User: The target is ferredoxin--NADP reductase from Oenococcus oeni: MDNEIFDIAIIGAGPAGLFAQFYAGLRELKTALIEATPRIGGQITALYPEKTILDVAGFLGISGRDLVNELKLQTDLVDSKTFLNSEVTNLKKIASHFEIEINHHASFLAKSVIIASGNGSFSPRKIDVPGSSEAEQSGMLTYLLPGLSEVADKDFAVVGGGNTAVDYAVELIDHDCHVSLIHRRDNFRAMESSVTKLKNSRRTNFLTPMKITGLSPKKEKLEIELQSVPDGAVKRVSVDRLIGGFGFTASSRTINQWEEFPEQFNQGFLTNEAQMTSIAGIFAIGDASIYPGKSDLIATAFGEAPTAINQAVNYFDPDRGGPQHSTSLNKKEVFKHDRIKSRYNS

The starting minibinder is: MEVVIRVEIREDGKKKEYYYFVDSPEELELILQLLLELLEWENPEEVEIRVRADDPELAREILEELREILRELGFRNVRIEVRGNEITLRAER

The predicted pose of the binder on its target:
Amino acid sequence: MDNEIFDIAIIGAGPAGLFAQFYAGLRELKTALIEATPRIGGQITALYPEKTILDVAGFLGISGRDLVNELKLQTDLVDSKTFLNSEVTNLKKIASHFEIEINHHASFLAKSVIIASGNGSFSPRKIDVPGSSEAEQSGMLTYLLPGLSEVADKDFAVVGGGNTAVDYAVELIDHDCHVSLIHRRDNFRAMESSVTKLKNSRRTNFLTPMKITGLSPKKEKLEIELQSVPDGAVKRVSVDRLIGGFGFTASSRTINQWEEFPEQFNQGFLTNEAQMTSIAGIFAIGDASIYPGKSDLIATAFGEAPTAINQAVNYFDPDRGGPQHSTSLNKKEVFKHDRIKSRYNS
Amino acid sequence: MEVVIRVEIREDGKKKEYYYFVDSPEELELILQLLLELLEWENPEEVEIRVRADDPELAREILEELREILRELGFRNVRIEVRGNEITLRAER
Repeated sequence: MDNEIFDIAIIGAGPAGLFAQFYAGLRELKTALIEATPRIGGQITALYPEKTILDVAGFLGISGRDLVNELKLQTDLVDSKTFLNSEVTNLKKIASHFEIEINHHASFLAKSVIIASGNGSFSPRKIDVPGSSEAEQSGMLTYLLPGLSEVADKDFAVVGGGNTAVDYAVELIDHDCHVSLIHRRDNFRAMESSVTKLKNSRRTNFLTPMKITGLSPKKEKLEIELQSVPDGAVKRVSVDRLIGGFGFTASSRTINQWEEFPEQFNQGFLTNEAQMTSIAGIFAIGDASIYPGKSDLIATAFGEAPTAINQAVNYFDPDRGGPQHSTSLNKKEVFKHDRIKSRYNS
Repeated sequence: MEVVIRVEIREDGKKKEYYYFVDSPEELELILQLLLELLEWENPEEVEIRVRADDPELAREILEELREILRELGFRNVRIEVRGNEITLRAER
């Protein structure tokens, strides 16, 4: 490990990074996939594992957990090296290579770098009212969806007015929960179809315009004190769980300290059509990248990953030639994988 | 404290390697639980786990935890090699 030079270091193990790792393996490249958290899957696994995603081509709807599982199964077709609980604390150019510092003391060399880390680490925006600490410690106040296999008929409250809160509420009603949706305005800043679904469901109780003024965990239920925004009238409701849906704060202070820090715009790294940043040999994909006409979709990131990989090869080894199409790979080798055979022969 | 855990899974001629860098006892407990989750996810028939730790006594404690994880997952043929502060476990099921 210490003397090994990787062809590509891929920073971030969300969907974009995982697909880049797989595609690089099809090109027989030596890669390091480096993830700051102890788990792969990125924001989807950390924040929305049970959320159904409708706009990933090839699936009739897929949960975030299942999408990450499918991406992981692709890596079974290639060699892979994945470094977990491994924060990139510095990136610097040494001769024709990049040195990637991990956790302030370990380092790797790579010929090129792909940044796939999105906006870095995330912390939830938390409720700060009387009783919120006690409610959180009891487990009755959380900021992520629970496992959805045992939630039917439970009473949830969700607080927030954006996509996070609305997506949580949709998932809960789809799993036979009752949901009180709390927001200080009558209007939600969320996907219109999701808001409409909640308005048409008999399982949704809109508590708007209201704000939470206190929380009191009891033996079996959490009591929520609410105040009407227009007139200050106090209301109390009792639920099994309260989920805070205010979104998350990006807190990637270490990335700003890199010696090789590419130019940013609106918190993304500016890239050209090759996915190359302002620093030759450093590429960005997924939510980490920005360019005119960019859509921040998983589908877009899946197209960006092969482009970035192939352009990285052009950068460090221009005589290698272009990529093989996947249908032109050795069919014998591909069809020897039991998981492919099982998936398509049943 | 500095612990590096390498999990190597070989299947159909391909090699998957996972590395965990662990800098504190609090992290170690979490990482061992997540290693159980990883092995359930990968569901391998064979696995090699290599642990390097600063302190031989810490290495032995980690060995006992890993042995229990492997038994919990149904591995029966756990072979162990200890060389100073490095432990290699090889297991099959």

Where does it sit?

Advisor: Its second strand pairs with the backbone of target S80, T82 and L84. Its first helix lies against target P38, R39, N69 and K72, and binder K16 forms a salt bridge with target D76. All structures and binding effects here come from computation, not measurement.

User: With that design as the reference, what do V4→I and D12→N do?

Advisor: They are predicted to be neutral, so neither is kept. Position 4 stays off the interface. In a binder loop, N12 removes a negative charge near target D338 and rests against target H337, without evident benefit.

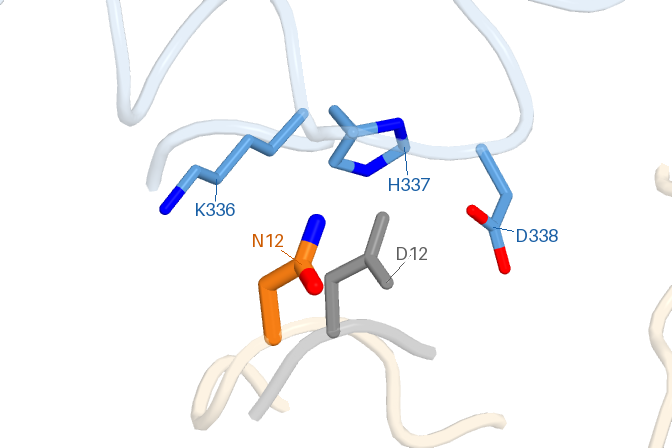
D12→N near target K336, H337 and D338, with the old side chain gray, the new one orange and target residues blue. Only one of the repeated predictions is pictured each time, with dashes for its possible hydrogen bonds; a bond that most other predictions lack is treated as absent in the text.

User: And E26→Y with E29→R?

Advisor: Computed binding holds level, and the reference stays. Both positions are in the first helix, and neither engages the target consistently before or after.

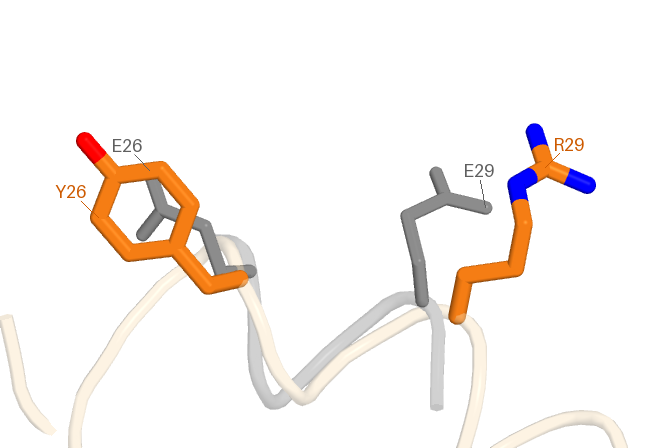
E26→Y and E29→R, with no target residue close enough to draw.

User: What about Y20→F, Q33→E and E65→R?

Advisor: Computed binding goes up, making this the reference. Binder E33 gains a salt bridge to target R241, while either ring at position 20 lies against target L84, and position 65 remains uninvolved. The bridge may help, but this round isolates no mutation.

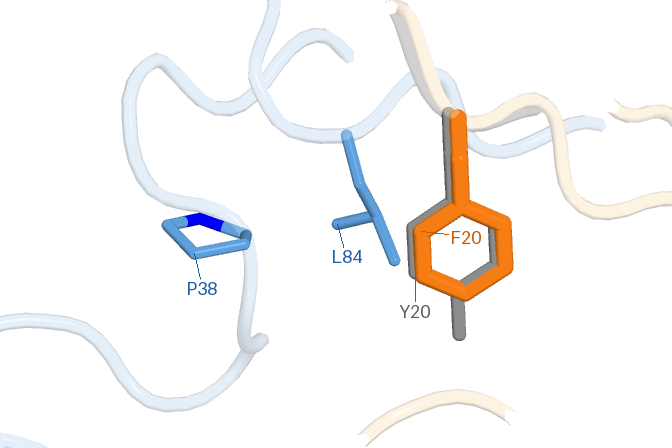
Y20→F beside target P38 and L84, with the old binder laid onto the new pose.

User: How do E11→S, K14→L, E17→L and F21→Q fare?

Advisor: The set is predicted to be deleterious and is dropped. Both leucines preserve the second strand's contacts. Binder Q21 keeps its backbone hydrogen bonds but loses the ring's packing against target M1 and A106, and binder S11 loses contact with target H337. Either loss could contribute.

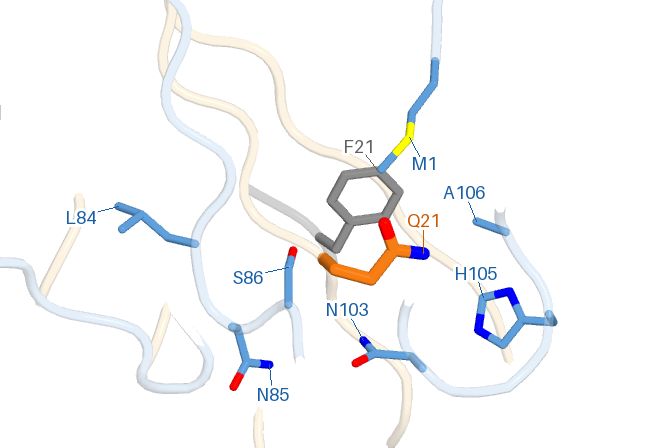
F21→Q among target M1, L84, N85 and A106.

User: What happens with E11→Y, F20→Y, E33→Q and R65→E?

Advisor: Computed binding goes up slightly, and this becomes the reference. Binder Y11, on the first strand, leans on target D76 and hydrogen-bonds to target R339, where glutamate touched target H337. The other mutations restore starting residues, giving up the R241 bridge. Only Y11 now differs from the start, so it earns the credit over that design.

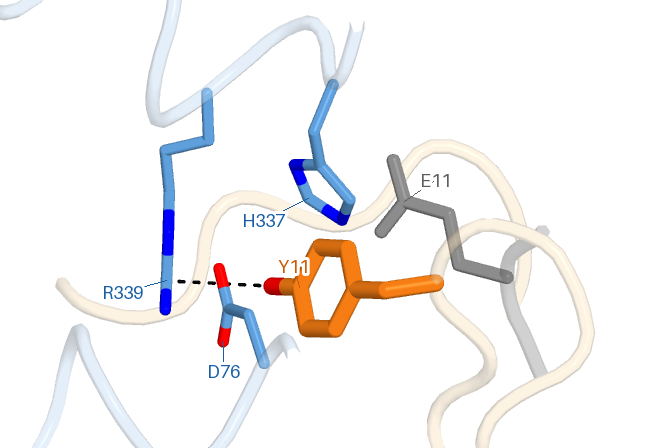
E11→Y with target D76, H337 and R339.

User: And Y11→E together with Q33→E?

Advisor: Computed binding goes down, so Y11 stays. Binder E11 loses the tyrosine's contacts and sits near target D338, suggesting charge repulsion. Binder E33 finds no lasting partner here.

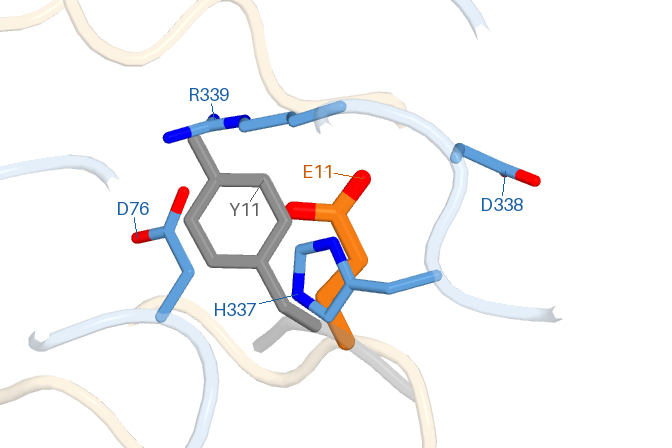
Y11→E near target D76, D338 and R339.

User: What if Q33→E comes with L34→M?

Advisor: That pair is predicted to be neutral and is set aside. Binder E33 bridges to target R241, and methionine keeps leucine's contacts with target P38 and R39 while reaching P146. Binder W41 loses its hold on target R339, perhaps offsetting those gains.

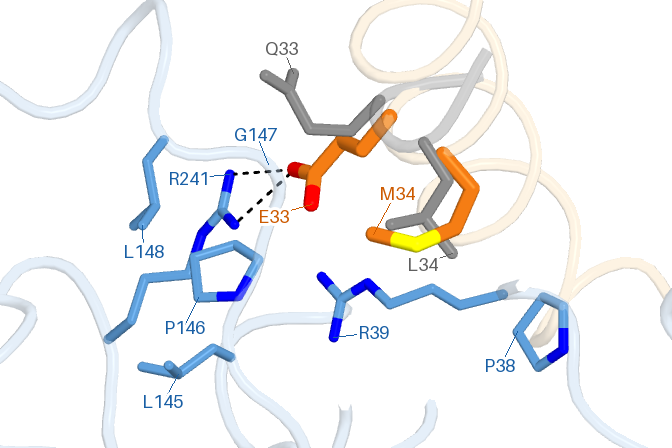
L34→M and Q33→E with target P38, R39, P146 and R241.

User: How about Y11→K, D12→N, E29→R and Q33→E?

Advisor: Computed binding is about unchanged, and the reference stands. Binder K11 replaces the tyrosine's contacts with a salt bridge to target D76, possibly an even trade. Binder N12, R29 and E33 engage target E333, G139 and R241 respectively, with no net gain.

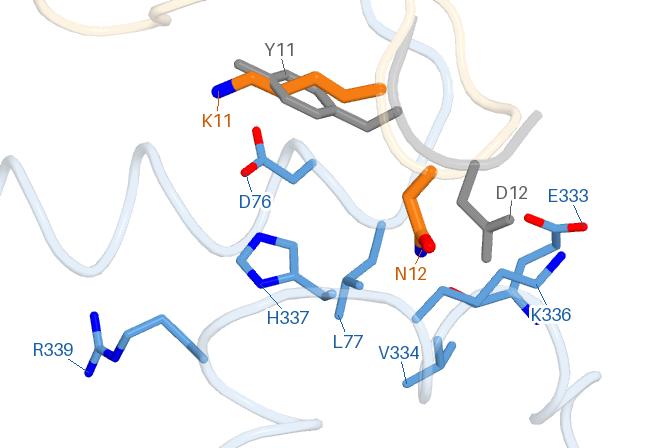
D12→N and Y11→K near target D76, E333, H337 and R339.

User: What do K15→L and E40→L do?

Advisor: The prediction is neutral, so neither carries forward. Binder position 15 holds target D79 and S80 through its backbone, which leucine does as readily as lysine. Binder position 40 has no stable contact either way.

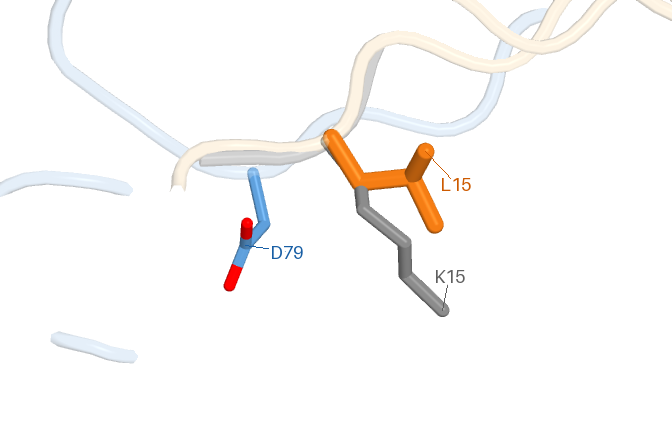
K15→L beside target D79.

User: And Y20→F with E29→R?

Advisor: Computed binding scarcely moves, leaving the reference in place. Binder F20 still meets target L84, so the hydroxyl appears dispensable. Binder position 29, previously free, only grazes target Q137.

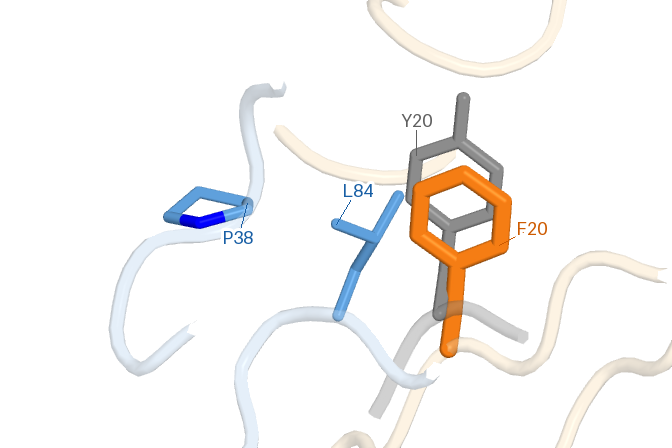
Y20→F with target P38 and L84.

User: What about combining D12→N, E29→R, Q33→E and L34→M?

Advisor: This is predicted to be slightly beneficial and becomes the reference. The mutated residues hardly explain why: N12 stays marginal, R29 brushes target Q137, E33 has no steady partner, and M34 keeps leucine's contacts. Binder L30 and I31 newly meet target P38, so the helix may sit more snugly.

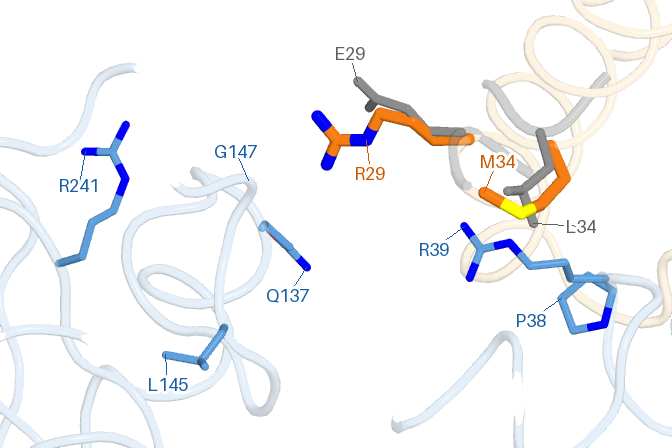
L34→M and E29→R near target P38, R39 and Q137.

User: What follows from N12→D and K16→H?

Advisor: Computed binding goes down, and both are discarded. Binder K16 hydrogen-bonds to target K72 and T75 and pairs with D76. The shorter, mostly uncharged histidine bonds to target V78 and S80 instead, losing the salt bridge. That is the likelier cause, since binder D12, here touching target K336 and H337, also appears in earlier references.

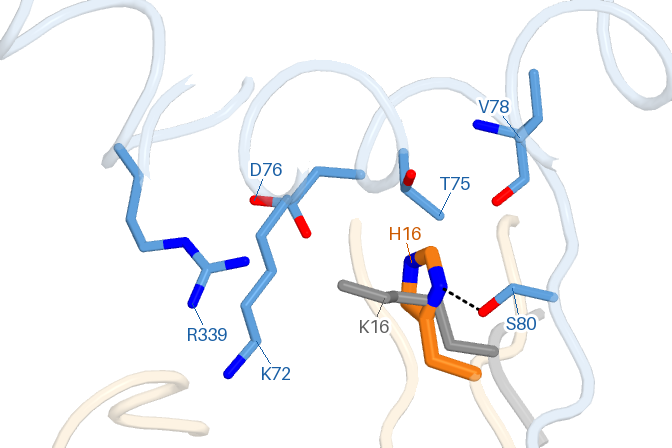
K16→H among target K72, T75, D76, V78 and S80.

User: And V22→Q, D23→S and E27→H?

Advisor: They are predicted to be strongly deleterious, so the reference holds. Binder S23 loses the aspartate's hydrogen bonds to target N103 and H105, and binder H27 loses the glutamate's bond to target N85. Position 22 only skims N85 either way. The lost acceptors probably matter, though their effects are not separated.

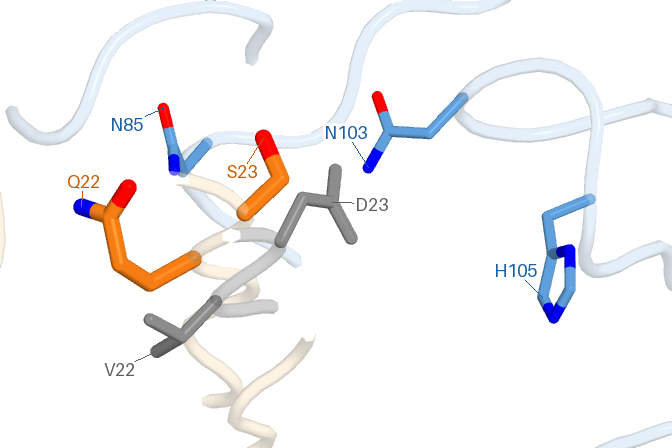
D23→S and V22→Q near target N85, N103 and H105.

User: How do Y11→K, Y20→F and E65→R compare?

Advisor: They come out neutral in the prediction and are not adopted. Binder K11 trades the ring's contact with target H337 for a salt bridge to target D76. Position 20 still rests on target L84, and position 65, in the second helix, stays clear.

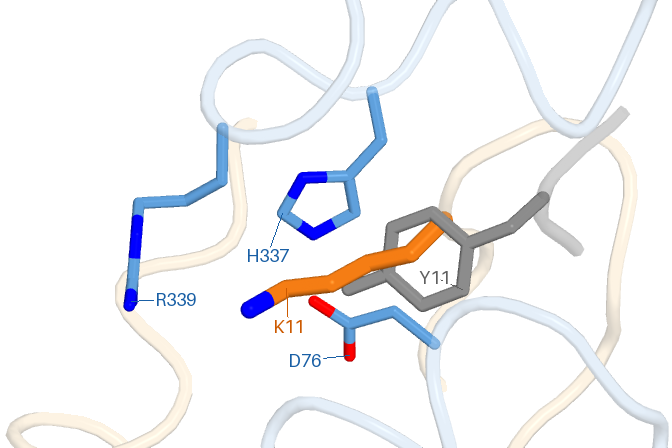
Y11→K with target D76, H337 and R339.

User: Which design is best overall, and what does this target want?

Advisor: The best carries E11→Y, D12→N, E29→R, Q33→E and L34→M. Its computed binding is far above the start's, and its interface is confidently predicted: MEVVIRVEIRYNGKKKEYYYFVDSPEELRLILEMLLELLEWENPEEVEIRVRADDPELAREILEELREILRELGFRNVRIEVRGNEITLRAER

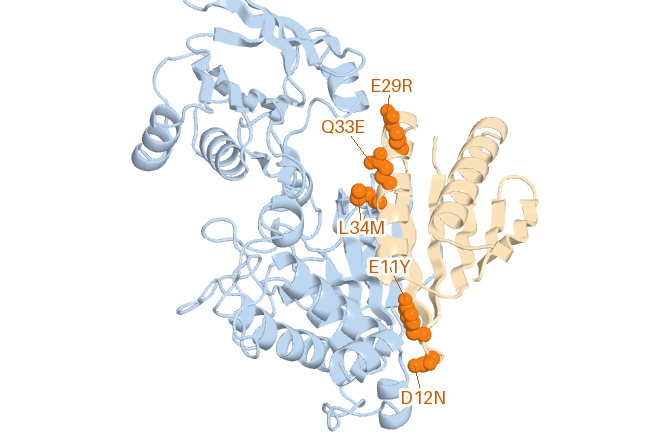
The final complex, with the target pale blue, the binder pale orange and side chains that differ from the start as orange spheres.

The predictions favor a binder strand, positions 15 to 21, hydrogen-bonded through its backbone to target D79 through N85. Along it, they favor lysine at 16 for target D76, either tyrosine or phenylalanine at 20, and probably a ring at 21. Position 11 suits tyrosine or lysine, both able to engage D76.

Binder D23 and E27 supply acceptors for target N103, H105 and N85, while hydrophobic side chains at 30, 31 and 34 cover target P38. Binder E37 and E42 pair with target R39 and R339, and binder W41 lies against the target helix at N69 to L73, though no round tests those three.

The predictions argue against glutamate at 11 and, from grouped mutations only, against histidine at 16, glutamine at 21, or removing the acceptors at 23 and 27.